Sequence changes in a minibinder against a bacterial GAF domain-containing protein

Target sequence: MQAAPKPINEAARLRSLSEYRILGTKPEKAFDNITRMASEICQSPIALISLVDEKRQWFKSKVGLEASETDRDISFCAHTILDSKPLVVEDALFHEKFRDNPLVQEEPHIRLYAGFPLENRHQSPHWNALRD

Starting binder sequence: QNEFADFFDFDDDDSEAVAVIAFVQGDDGDEDDEDRRRRARRLIDRAPRFFVLLARLALRLLRSR

Predicted starting complex, target first:
């Protein structure tokens, strides 16, 4: 198992996370509608909106999983935020970084993980030319 | 009007994602590994744009708080 390193911009990332004032808040229907829609339309048994804090990942919304948080060191989502691009692990049992991960070896016995960072798509050069 | 272009100038630090929408499948016990892998790949391949749209929607909710 390889825990994700901290991204270079970790201090700025944690400030941004804190400014959202989202950690530890009660469930909200709008977020739960997103995870339910993800689960039903994609037929995904588990769908999560995960916040990657300093030492934990915390689930603002979850379908199919009872835990409300895990240690950051065992989270897949900590790897997803590292490069700010989708991460697809087709089978964690055969992935060098994840095969010995507690979430793979124990409950919930993860095999497939597909994570998508919450961010806007980056296209910096062309929209600077839209000077109107 | 011109502020619209300035509004987009902040996209260079989008690598600061704090959150992820994740889709997870665990071991169900009885399925052959090749069949499980094939189903997982078909699911991901069917709706790649949908996953991105959900991530953007979740981001908008997060920012509106």
């Amino acid at each position: 198992m390889q825990a994700a390193p901290k991204p270079i911009n970790e201090a700025a990332r944690l400030r941004s996370l804190s400014e959202y004032r989202i950690l530890g808040t009660k469930p909200e229907k709008a977020f739960d509608n997103i995870t339910r829609m993800a689960s039903e339309i994609c037929q995904s048994p588990i769908a999560l909106i995960s916040l990657v804090d300093e030492k934990r990942q915390w689930f603002k919304s979850k379908v199919g999983l009872e835990a409300s948080e895990t240690d950051r060191d065992i989270s897949f989502c900590a790897h997803t935020i590292l490069d700010s691009k989708p991460l697809v692990v087709e089978d964690a049992l055969f992935h060098e970084k994840f095969r010995d991960n507690p979430l793979v070896q124990e409950e919930p016995h993860i095999r497939l993980y597909a994570g998508f960072p919450l961010e806007n798509r980056h296209q910096s050069p062309h929209w600077n030319a839209l000077r109107d | 009007q011109n502020e619209f272009a300035d509004f987009f100038d902040f996209d260079d630090d989008d690598s600061e994602a704090v959150a992820v929408i994740a889709f997870v499948q665990g071991d169900d016990g009885d399925e052959d590994d090749e069949d499980r892998r094939r189903r997982a790949r078909r699911l991901i391949d069917r709706a790649p744009r949908f996953f991105v749209l959900l991530a953007r929607l979740a981001l908008r909710l997060l920012r509106s708080r």

All structures and effects described here were computed, and none was measured by experiment.

1. The first trial introduced D9P, D13P, V24I and Q25L, and predicted binding was improved. In the binder's strand, I24 kept valine's contacts with target I46 and I110 and also reached Y113, plausibly filling more of a hydrophobic site. L25 retained its backbone hydrogen bonds to target R111 and L112. The loop prolines made no steady target contact, though they may have limited flexibility. The mutations could not be credited separately, and together they formed the current lead.

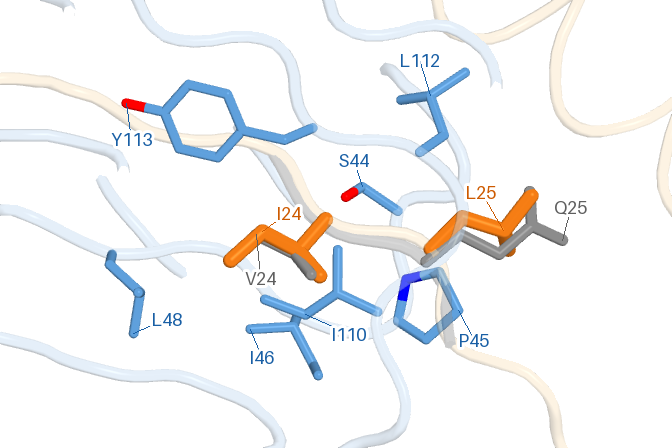
V24I and Q25L near target P45, I46, I110, L112 and Y113, with old side chains gray, new ones orange and target residues blue. Each close-up shows one of several predicted models, with close polar atoms joined by dashes; the text goes by what most predictions agree on, which may be fewer bonds.

2. With E16V, A22P and L61A, predicted affinity decreased sharply and the binder adopted a different pose. Strand residue A22 had hydrogen bonded to the backbone of target L48, whereas P22 lay against S44 and L112. Proline lacks an amide hydrogen, so it probably disrupted strand pairing. Loop residue 16 moved from target A12 and R13 to L51 and L118, and helix residue 61 lost target A30.

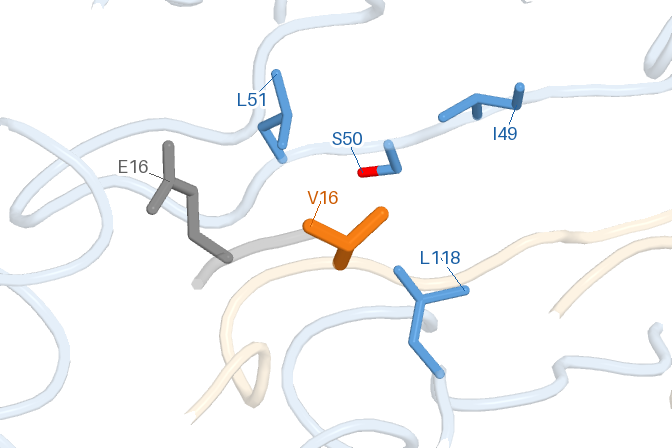
E16V near target L51 and L118, with the old binder laid onto the new pose.

3. F7P, A17M and I44L had a positive predicted effect. Loop residue A17 had touched only target I81, while the long, flexible methionine also reached D83, S84, P117 and E119. This broader coverage was the likeliest explanation, since L44 in the helix kept the same target partners (V88, E90 and L112) and P7 had no steady ones. The variant became the current lead, with all three mutations carried forward.

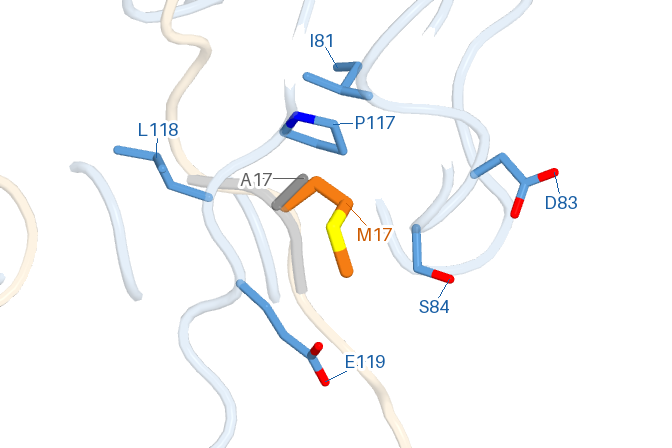
A17M among target I81, D83, S84, P117 and E119.

4. Combining F8L, A22G, L25V and D27N greatly reduced predicted binding. G22 preserved the backbone bond but lost alanine's side-chain contacts with target L48 and Y113, and glycine generally weakens strands. V25 exchanged target P45 and L112 for S44. Just past the strand, neutral N27 gave up the salt bridge to target R111 and the backbone bond to H109. L8 stayed off the interface.

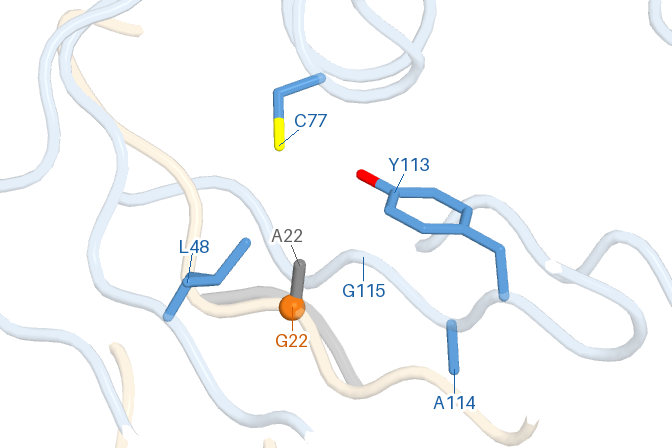
A22G near target L48, C77 and Y113.

5. For I21S, A22Q, A55Q and A58R, the predicted effect was strongly negative. S21 lost the hydrophobic contact with target L118. Q22 gained hydrogen bonds to target S50 and Q57, but placing a large polar group beside L48 and Y113 may have cost more than they returned. In the helix, Q55 only grazed the target, and R58 bonded to the backbone of target E119. The added polar contacts did not rescue the combination.

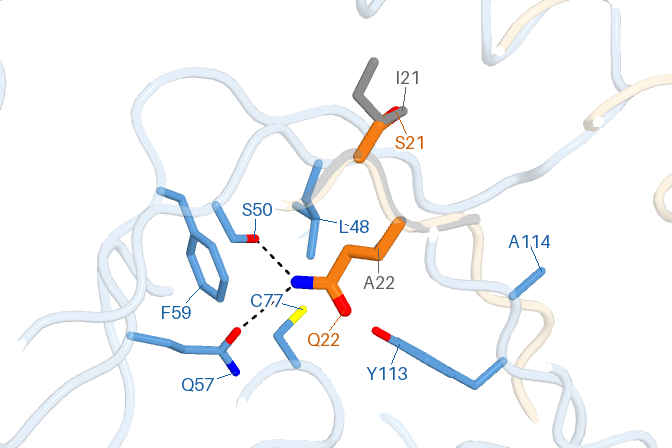
A22Q and I21S with target L48, S50, Q57, C77 and Y113.

6. The mutations F10W, D11A and I21L reduced predicted binding. Loop positions 10 and 11 had no steady target contact before or after. L21 kept the backbone bond to target F116 but no longer met L118. Isoleucine, branched at its beta carbon, favors strands more than leucine does, so shape may have mattered here as well as hydrophobicity.

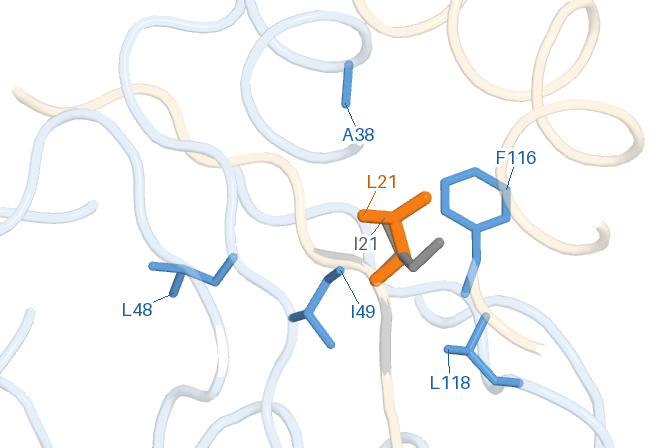
I21L near target I49, F116 and L118.

7. After F23E, A58S and L59K, predicted affinity fell steeply, and no reliable pose was obtained. In the current lead, strand residue F23 rested against target A38, C42, S44 and F116, a largely nonpolar site that would poorly accommodate a carboxylate. Helix residues A58 and L59 had lain near target L118, the former only marginally, so their polar replacements may have added to the loss.

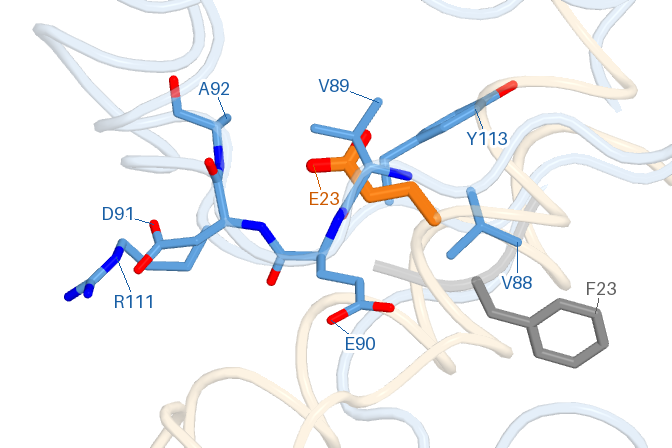
F23E with target V88, E90, D91, R111 and Y113, the variant being laid onto the earlier design's pose.

8. E16L, V18I, R46L and L59W left predicted binding essentially unchanged. L16 lost its hydrogen bonds to target S16 and N120 but stayed against A12 and R13. At the start of the strand, I18 paired with target V52 instead of L118. In the helix, L46 lost the bond to the backbone of target I41, while W59 extended from L118 to Y20, E119 and N120. Gains and losses may have cancelled, and the current lead was retained.

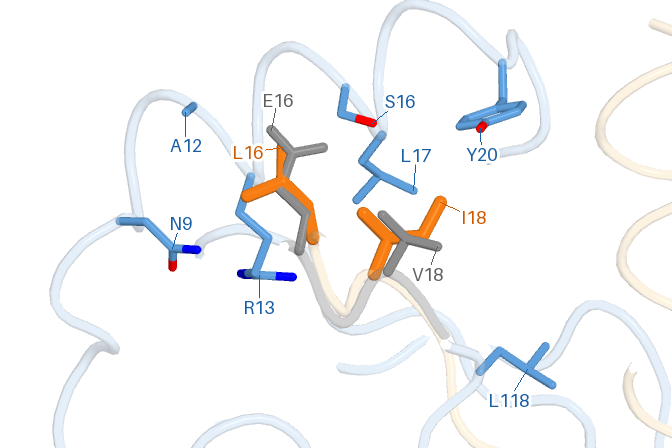
E16L and V18I beside target A12, R13, L17 and Y20.

9. The set S15G, F23E, R36Q and L61A had a large negative predicted effect, and the binder could not be placed with confidence. The replaced residues had supplied a loop hydrogen bond to target E119 (S15), a salt bridge to D91 (R36) and contacts with A30 and F31 (L61). Because F23E was the only mutation shared with trial 7, a charge in the phenylalanine site was the most probable cause, although it was never tested alone.

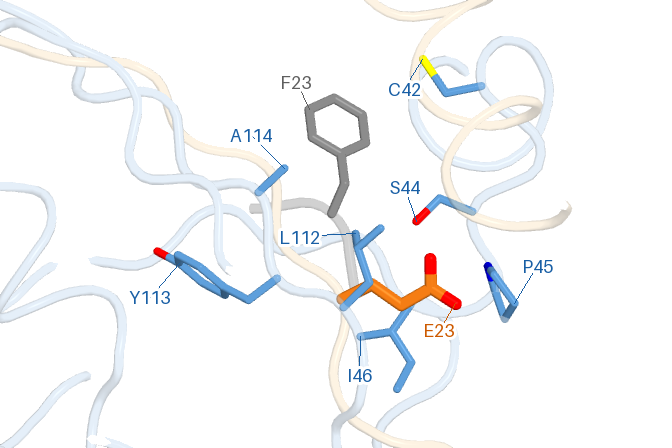
F23E near target C42, S44 and A114, the variant being laid onto the earlier design's pose.

10. D11A, E16P and G26V made no appreciable difference to predicted affinity. P16 lay against target A12, R13 and S16 without glutamate's hydrogen bonds, suggesting, with trial 8, that these were dispensable. At the end of the strand, V26 firmed up a marginal contact with target P108 and H109, and A11 remained free. Binder V18 switched its pairing from target L118 to V52, so that shift alone did not signal a penalty. None of the mutations was kept.

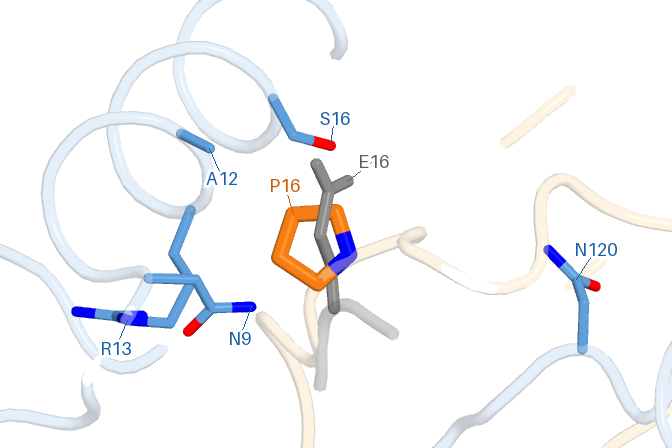
E16P beside target A12, R13, S16 and N120.

11. When E16K, L25F, L59N and L61F were combined, predicted binding was much reduced. K16 left target A12 and R13, possibly repelled by the arginine, and polar N59 only brushed target L118, against which leucine had rested. The phenylalanines both gained target neighbors, Q43 and S44 for F25 and I34 for F61, so any harm from their bulk was not evident in their own contacts.

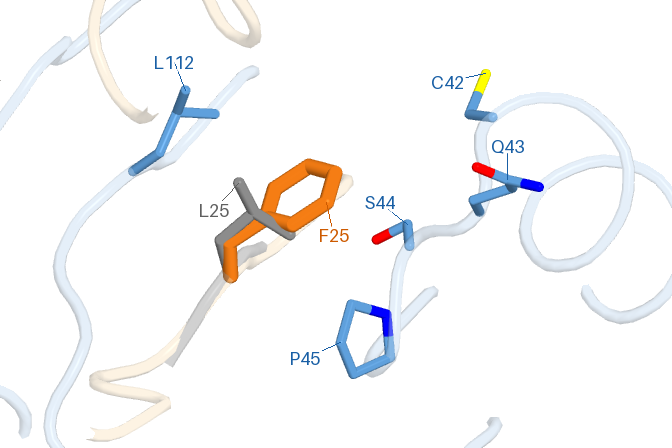
L25F against target Q43, S44, P45 and L112.

12. F23L, R46N and L61Q caused a large decrease in predicted affinity. L23 still met target C42, S44 and F116 but traded A38 for A47, perhaps filling the site less well than the aromatic ring. Q61 placed a polar amide against nonpolar target A30 and F31, and binder helix residues P48, F51 and L54 also lost hydrophobic contacts. N46 lost the bond to target I41, but that loss had been tolerated in trial 8.

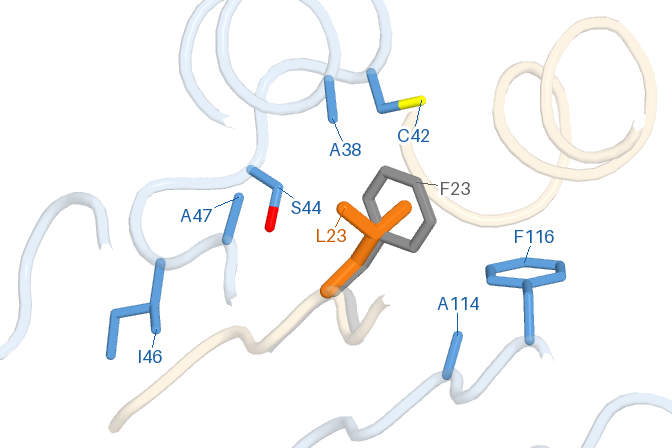
F23L among target A38, C42, S44, A47 and F116.

13. The predicted effect of I21L, G26V, D27A and L61A was negative. L21 again lost target L118, this time touching I34. A27 kept the backbone bond to target H109 but could not form a salt bridge with R111, and the shorter A61 reached only F31. V26 made the same contacts as in trial 10, making it the least likely cause.

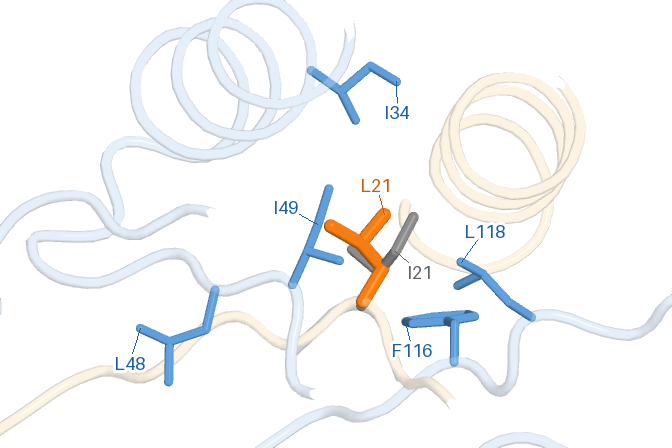
I21L near target I34, F116 and L118.

14. With I21V, R36N, L44R and L62A, predicted binding was markedly reduced. V21 kept isoleucine's contacts, which pointed toward the helix mutations. N36 lost the salt bridge to target D91 and had no steady partner. R44 kept target V88 but lost E90 and L112, despite a charge complementary to the glutamate. A62 scarcely reached target Y20, I22 and F31, a hydrophobic patch that leucine had covered.

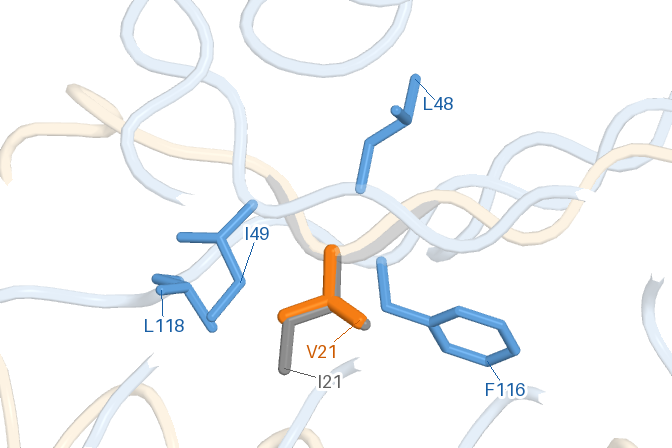
I21V beside target F116 and L118.

15. Predicted affinity was about the same after V18I, R46Y and P48R. I18 reproduced valine's contacts with target Y20, L118 and N120. Y46 stayed against target C42 without the bond to I41, and R48 lost proline's contact with target F116. These two helix positions therefore appeared permissive, but the current lead was not replaced.

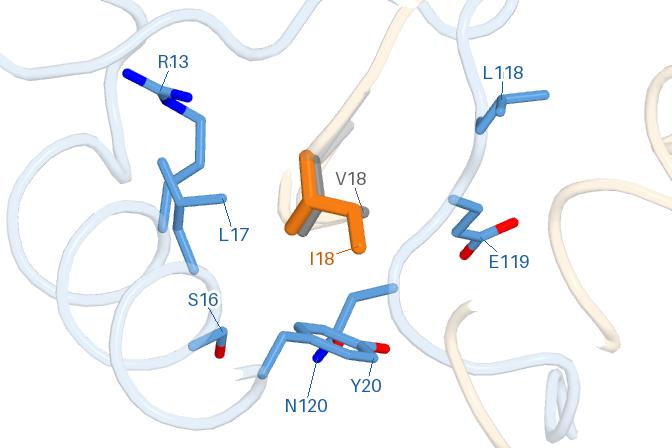
V18I near target Y20, L118 and N120.

16. S15N, R36Q and R63N decreased predicted affinity. N15 kept the backbone bond to target N9 but lost the hydrogen bond to E119. Q36 still touched target R111 and removed a like-charge pairing with it, yet forfeited the salt bridge to D91. Near the end of the helix, N63 gained a hydrogen bond to target Y20, which apparently did not offset these losses.

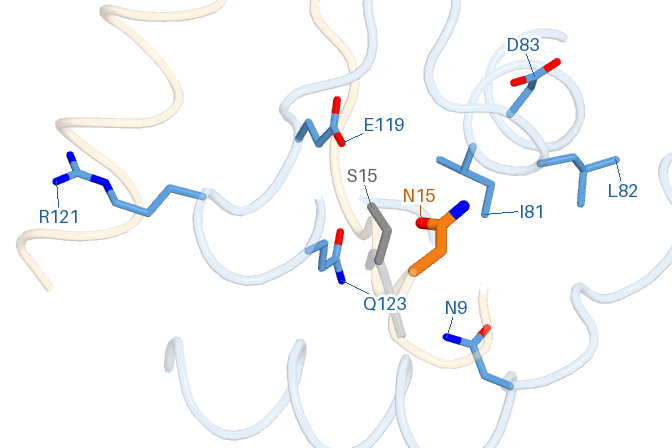
S15N with target N9, D83, E119 and R121.

17. E16W, A19Y, R46I and R65K had a strongly negative predicted effect. W16 kept target R13 but lost A12 and S16, and I46 touched target I41 and C42. Y19 added contacts with target I49 and L51, though its ring may have crowded the strand. Terminal R65 had formed a salt bridge with target E28 and hydrogen bonds to the backbone of Y20 and R21. K65 held none of these, suggesting that the guanidinium group offered more than charge.

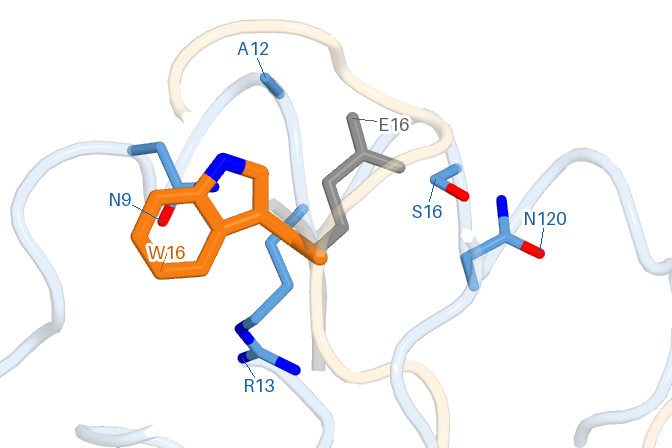
E16W beside target A12, R13, S16 and N120.

The best design overall was that of trial 3, carrying F7P, D9P, D13P, A17M, V24I, Q25L and I44L. Its predicted binding was greatly improved over the start, and its interface was modelled with confidence.

Final binder sequence: QNEFADPFPFDDPDSEMVAVIAFILGDDGDEDDEDRRRRARRLLDRAPRFFVLLARLALRLLRSR

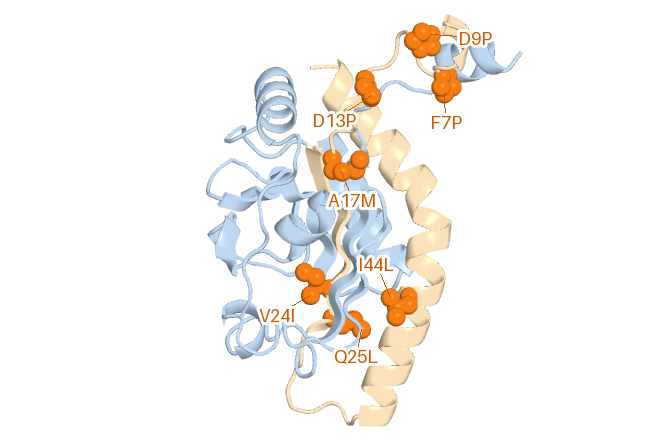
The final complex, with the target pale blue, the binder pale orange and side chains differing from the start as orange spheres.

Because mutations were always combined, the preferences at single positions remained inferences. The predictions favored a binder strand, residues 18 to 25, whose backbone paired with target I46, L48 and S50 on one side and R111 to L118 on the other. Its preferred side chains were nonpolar and closely sized: alanine at 19 and 22, isoleucine at 21 and 24, phenylalanine at 23 and leucine at 25. Methionine at 17 covered the surface around target I81 and P117.

Along the helix, the predictions favored hydrophobic residues at 44, 59, 61 and 62, facing target L112, L118, F31 and Y20. Around this core, they favored keeping binder D27, R36 and R65 opposite target R111, D91 and E28. Positions 46 and 48 tolerated varied chemistry, and position 16 tolerated leucine or proline. The changes to avoid, according to the predictions, were a charge at 23, proline, glycine or glutamine at 22, leucine or serine at 21, and small or polar replacements for the helix leucines.